Substitutions in a helical minibinder against an HD domain-containing protein

The target was an HD domain-containing protein, or possibly one domain of it. Its site combined loops, including Asp21 to Phe25, Asp69 to Lys74 and Arg109 to Val112, with a helical surface bearing Leu142, Lys146, Arg147, Trp157, Lys161, Arg164 and Lys168.

Target sequence: MNSVELIQFISNIVEEQSKKDTNVFGYEGWVYHVTTVVKYAKLLAERLGADKEIVEISALLHDYASVKDPSMYKEHHIYGAIEAEKILKDFNYPEERINKVKECIIQHRGSVPLEKTTKESICVASADAMAHIDQIPSLLHLVYYKRNMEVRDGANWVSEKIERSWNKLCPEAKEIIKSKYESAKIVLKG

Starting binder, 65 residues: SRRRRRIRRRLQEIFERLFEDYEEDKNNDDSSDEDVDDLVIVAELVLNKLAKFGGAEYYYRKLYN

The structures and binding changes all came from prediction, and none was measured. Each variant was made from, and compared with, the best design so far, called the parent. Substituted residues are the binder's, and their contact partners are the target's.

The first variant combined Arg17His in helix 1 with Val42Leu and Lys49Trp in helix 2. Arg17 had rested against Ser71, Val42 against Phe25 and Tyr73, and Lys49 against Val24. Predicted binding trailed the parent's by a wide margin. His17 hydrogen-bonded to the Ser71 backbone, Leu42 added Pro70, and Trp49 bonded to the backbone of Asn23 and Val24. These added contacts did not explain the loss.

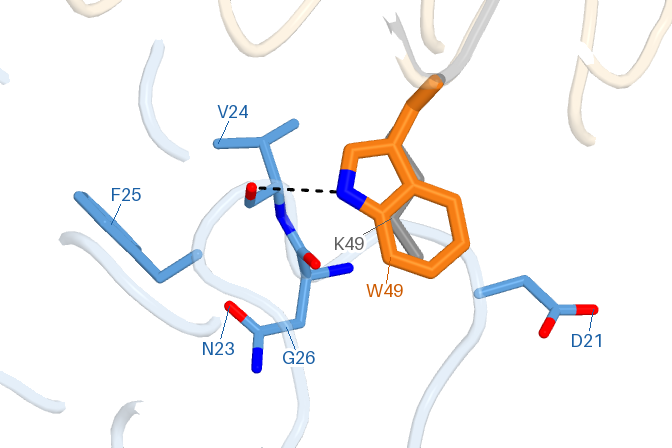
Lys49Trp beside target Asp21, Asn23 and Val24, with the old side chain in gray, the new one in orange and target residues in blue. These views use one predicted model apiece and draw its polar contacts as dashes; only those that persist from model to model count as bonds in the text.

Leu18Tyr, Asp38Asn and Lys49Gly replaced residues touching Ser71, Tyr73 and Val24, respectively. The modeling suggested much looser binding and gave no reliable complex. Glycine may have destabilized helix 2, but the three effects could not be separated.

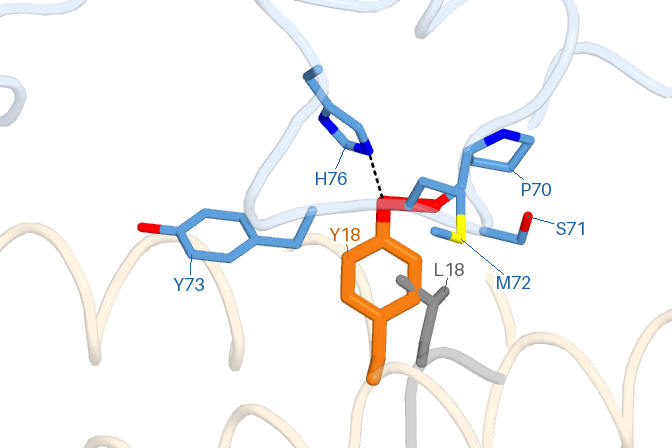
Leu18Tyr with target Pro70, Ser71 and Tyr73.

Leu11Asn, Ile14Gln and Ile41Thr came next. Leu11 had grazed Thr22 and Val24, Ile14 had lain against Pro70 and Ser71, and Ile41 against Arg147 and Trp157. With these substitutions, predicted binding weakened sharply, and the binder's placement became uncertain. Making three hydrophobic side chains polar probably removed too much nonpolar packing.

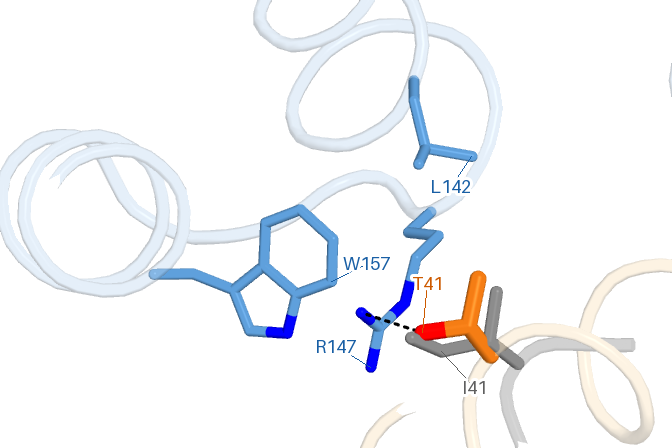
Ile41Thr with target Leu142, Arg147 and Trp157.

Ile41Leu and Val42Asp altered the neighbors that met Arg147 and Trp157, and Phe25 and Tyr73. The computed call was a large loss, again without a dependable structure. Burying a carboxylate against aromatic rings is costly, making Asp42 a plausible cause, although Leu41 was never tested alone.

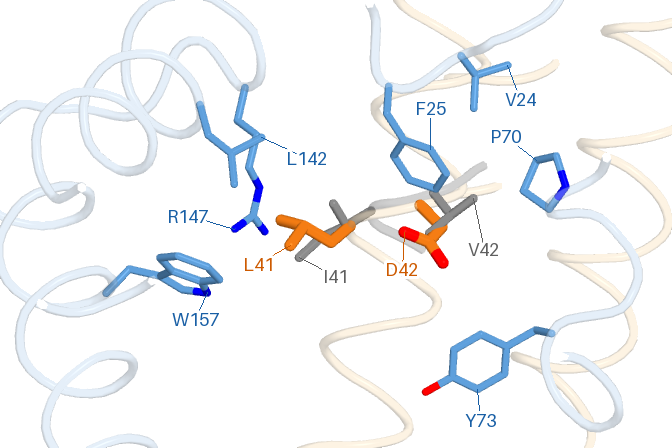
Ile41Leu and Val42Asp with target Phe25, Tyr73, Arg147 and Trp157.

Another variant carried Glu34Tyr, Asp38Leu and Val42Met. Glu34 had touched Ser111 and formed salt bridges with Arg164 and Lys168, while Asp38 and Val42 had both met Tyr73. This variant was expected to bind far more weakly. Leu38 and Met42 made broader hydrophobic contact, but Tyr34 lay against Tyr73, Lys74 and Arg109, and binder Asp35 swapped Arg109 for Arg164. The extra packing apparently could not replace the original charge pairs.

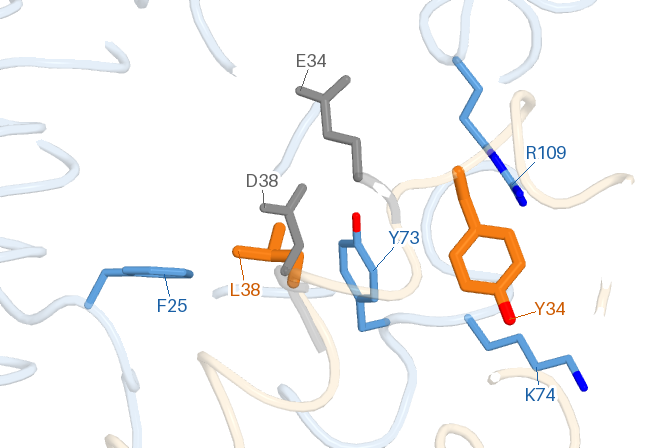
Glu34Tyr and Asp38Leu with target Phe25, Tyr73, Lys74 and Arg109, the old binder laid onto the new pose.

Glu34Asp shortened the acid facing Arg164 and Lys168, and Ile41Phe enlarged the residue against Arg147 and Trp157. Modeled binding dropped steeply. Asp34 kept both salt bridges and added Lys161, whereas Phe41 left its partners for Leu142, and both helices shed other contacts. The ring may have fitted poorly, or the shorter acid may have shifted the binder.

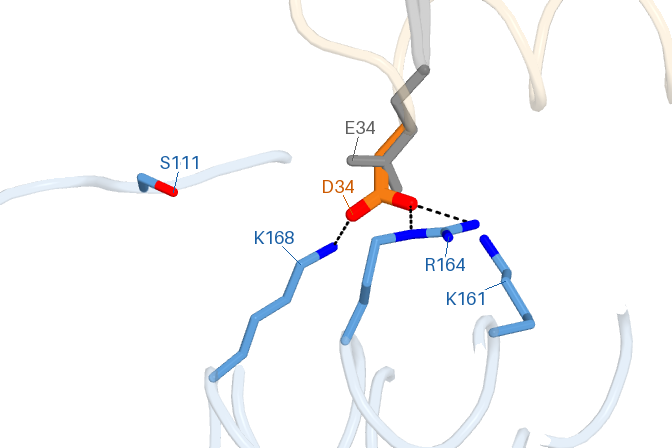
Glu34Asp with target Lys161, Arg164 and Lys168.

Asp37Tyr changed a residue with no stable partner, and Leu45Ala trimmed one spanning Val24, Phe25 and Lys146. Predicted binding fell far short of the parent's. Tyr37 found no partner either, and Ala45 reached only Val24. Losing the leucine's hydrophobic bulk was the likelier cause.

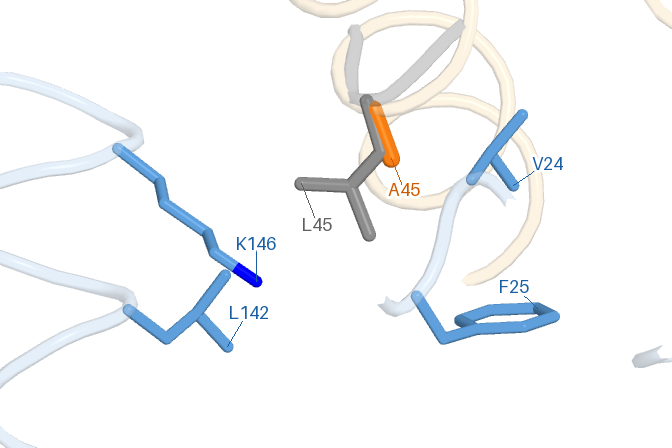
Leu45Ala with target Val24, Phe25 and Lys146.

Leu39Ala and Val40Ala shortened adjacent side chains, of which only Leu39 had consistently touched the target, at Lys74. The modeled complex suggested much looser binding. Neither alanine made lasting contact, and binder Glu24 lost its salt bridge to Lys74. The larger residues may have supported that lysine or the binder's own fold.

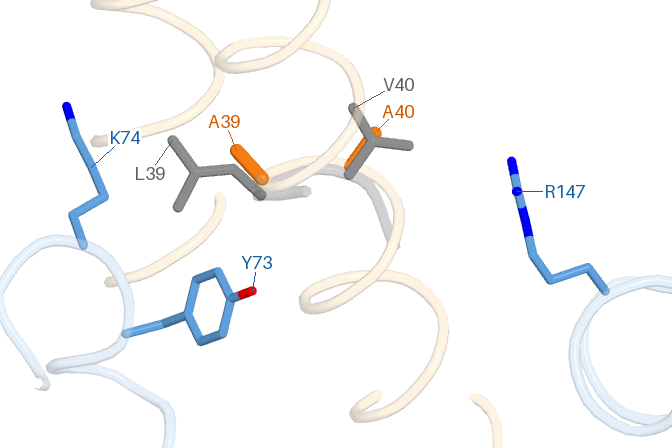
Leu39Ala and Val40Ala with target Tyr73, Lys74 and Arg147.

Asp35Glu was paired with Val42Asn. Asp35 had held Arg109 by a salt bridge and Ser111 by a hydrogen bond, and Val42 had sat against Phe25 and Tyr73. With this pair, predicted binding weakened. Glu35 kept only the salt bridge. Asn42 still met both rings, where a polar amide was probably less suitable than valine.

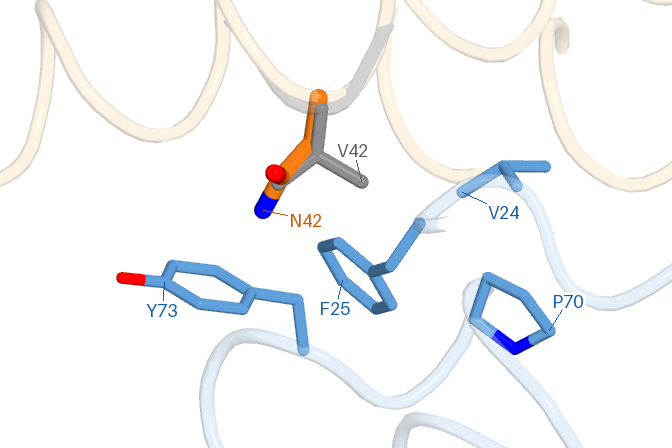
Val42Asn with target Phe25 and Tyr73.

Glu34Gln and Glu44Lys replaced the acids paired with Arg164 and Lys168, and with Arg147. The computed call was a loss. Gln34 made just a hydrogen bond to Arg164, and Lys44 only brushed Lys146 and Arg147. Neutralizing one charge and reversing another likely reduced attraction to this basic surface.

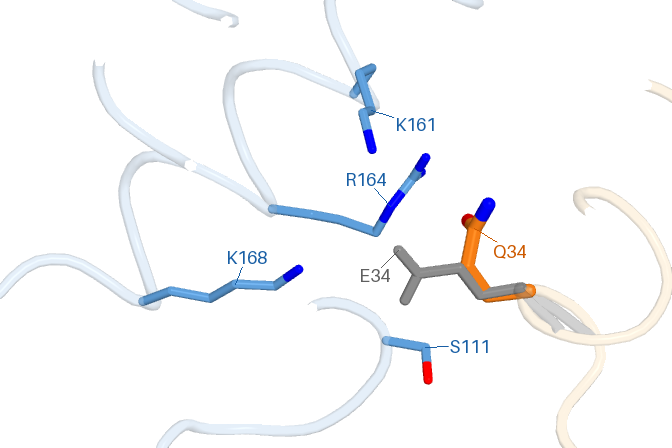
Glu34Gln with target Lys161, Arg164 and Lys168.

Asp37Glu lengthened an acid that had lacked a steady partner, and Val46Thr added a hydroxyl beside Val24. This variant was expected to bind more tightly, and it became the parent. Glu37 formed a salt bridge with Arg147 and both packed against and hydrogen-bonded to Trp157, while Thr46 kept the Val24 contact. The extra methylene plausibly brought the carboxylate within reach, though the two substitutions were not tested separately.

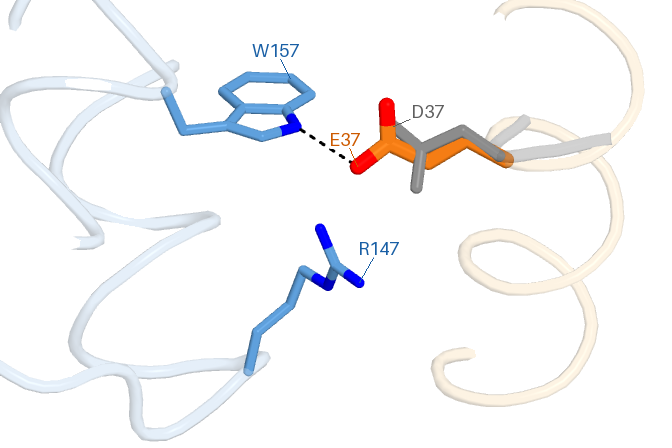
Asp37Glu with target Arg147 and Trp157.

Ile7Val shortened a helix 1 residue touching target Asp21, and Asn28Asp changed a loop residue with no regular contact. Modeled binding held steady, and the parent was retained. Val7 only skimmed Asp21 and Thr22, and Asp28 remained unengaged, suggesting that neither position contributed much.

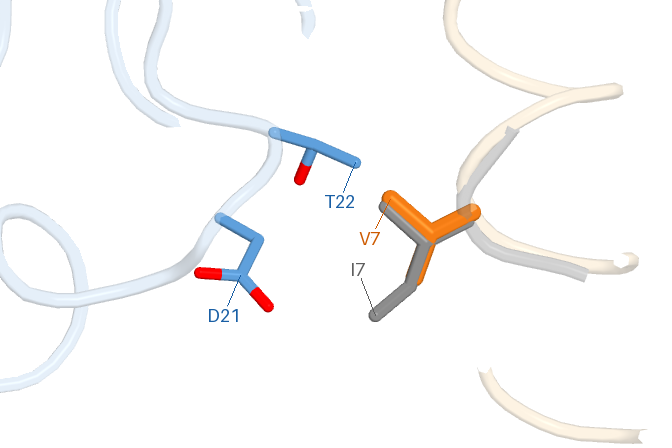
Ile7Val with target Asp21 and Thr22.

Asp35Glu returned, now with Phe53Tyr. Asp35 had engaged Arg109 and Ser111, and Phe53 had leaned on target Asp21. Predicted binding resembled the parent's, so neither was kept. Glu35 again held Arg109 without Ser111, and Tyr53 scarcely reached Asp21. The Ser111 bond thus seemed dispensable, pointing toward Asn42 in the earlier pairing, although the parent had since changed.

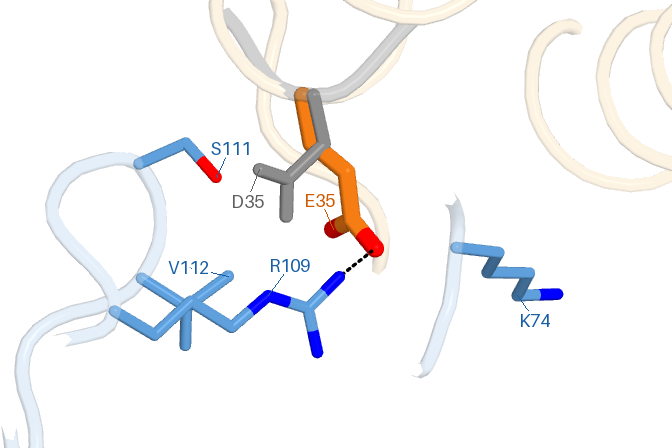
Asp35Glu with target Arg109 and Ser111.

Arg3Tyr, Leu47Ile and Lys49Gln were made together. In this parent, Arg3 had only grazed target Asp21, Leu47 had no steady partner, and Lys49 had touched Val24. The modeled complex suggested tighter binding, and all three were carried forward. Tyr3 hydrogen-bonded to Asp21 and Gln49 to its backbone, while Ile47 stayed out of contact. Securing that loop from both helices may have helped, but no single substitution could be credited.

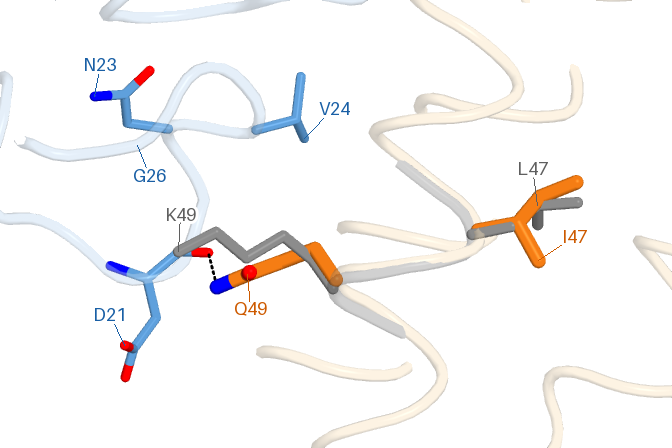
Lys49Gln and Leu47Ile with target Asp21, Asn23 and Val24.

Ile41Phe and Glu44Gln changed two partners of Arg147, of which Ile41 had also touched Trp157. With these, predicted binding weakened. Phe41 met Leu142 and Arg147 but again missed Trp157, and binder Glu37 lost its packing on that tryptophan. Gln44 made a hydrogen bond in place of the salt bridge. Poorer fit and lost charge could both have contributed.

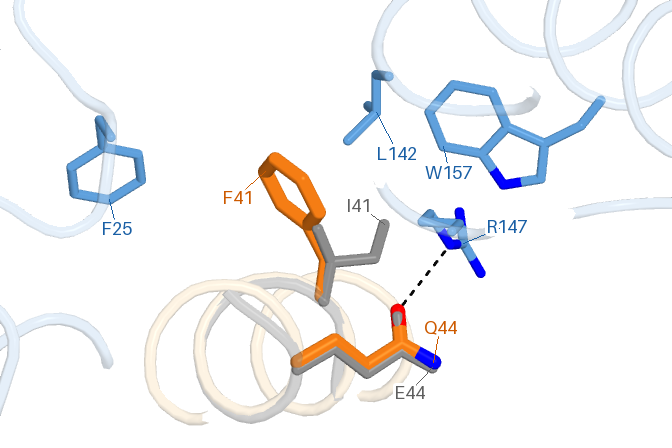
Ile41Phe and Glu44Gln with target Leu142, Arg147 and Trp157.

Ile7Val, Ser31Ala and Gln49Arg followed. Ile7 had by then settled against Thr22, Ser31 in the binder's loop had no stable contact, and Gln49 had bonded to the backbone of target Asp21. The computed call was no real change, and the parent stood. Val7 touched Asp21, Ala31 stayed free, and Arg49 bonded to the Asn23 backbone, perhaps an even exchange.

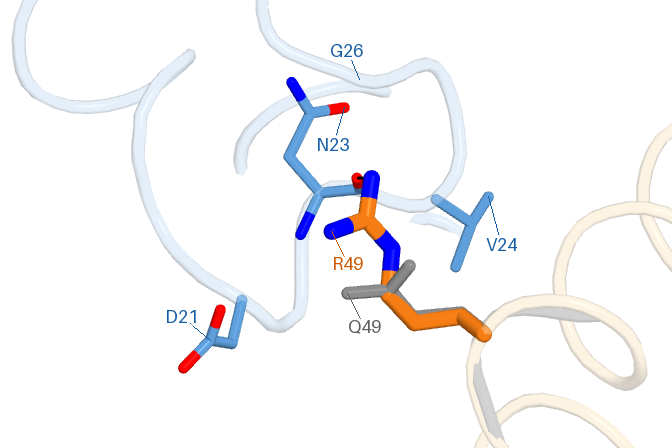
Gln49Arg with target Asp21 and Asn23.

Glu44Tyr and Asn48Asp replaced the salt bridge partner of Arg147 and a residue hydrogen-bonded to the Lys146 backbone. This variant was expected to bind much more weakly, and no trustworthy complex emerged. Tyrosine lacks the charge and aspartate lacks the amide's hydrogen bond donor, so both links may have failed.

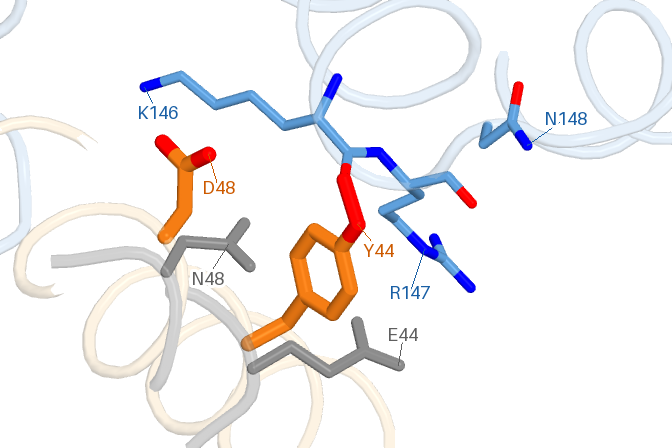
Glu44Tyr and Asn48Asp with target Lys146 and Arg147.

The best design overall carried Asp37Glu and Val46Thr together with Arg3Tyr, Leu47Ile and Lys49Gln. It was predicted to bind far better than the starting binder, with a confidently modeled interface.

Final sequence: SRYRRRIRRRLQEIFERLFEDYEEDKNNDDSSDEDVEDLVIVAELTINQLAKFGGAEYYYRKLYN

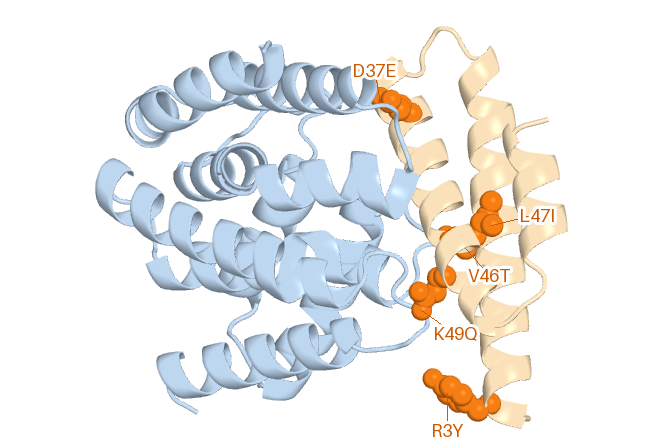
The final complex, with the target in pale blue, the binder in pale orange and side chains that differ from the start as orange spheres.

Although every variant mixed substitutions, the predictions favored a consistent arrangement along binder helix 2. Its hydrophobic center was Ile41 against target Arg147 and Trp157, Val42 against Phe25 and Tyr73, and Leu45 against Val24, Phe25 and Lys146, with Leu39 beside Lys74. Around it they favored acids: Glu34 for Lys161, Arg164 and Lys168, either acid at 35 for Arg109, Glu44 for Arg147, and Glu37, long enough to reach Trp157. Hydrogen bond donors suited the edges, with binder Asn48 at the Lys146 backbone, and Tyr3 and either Gln49 or Arg49 at the loop containing target Asp21. Binder position 7 tolerated valine.

The predictions disfavored variants with polar residues at 14, 41 or 42, larger ones at 41 or 42, alanine at 39 or 45, or no negative charge at 34 or 44. Added contacts alone were a poor guide, since bulkier side chains repeatedly touched more of the target while predicted binding fell.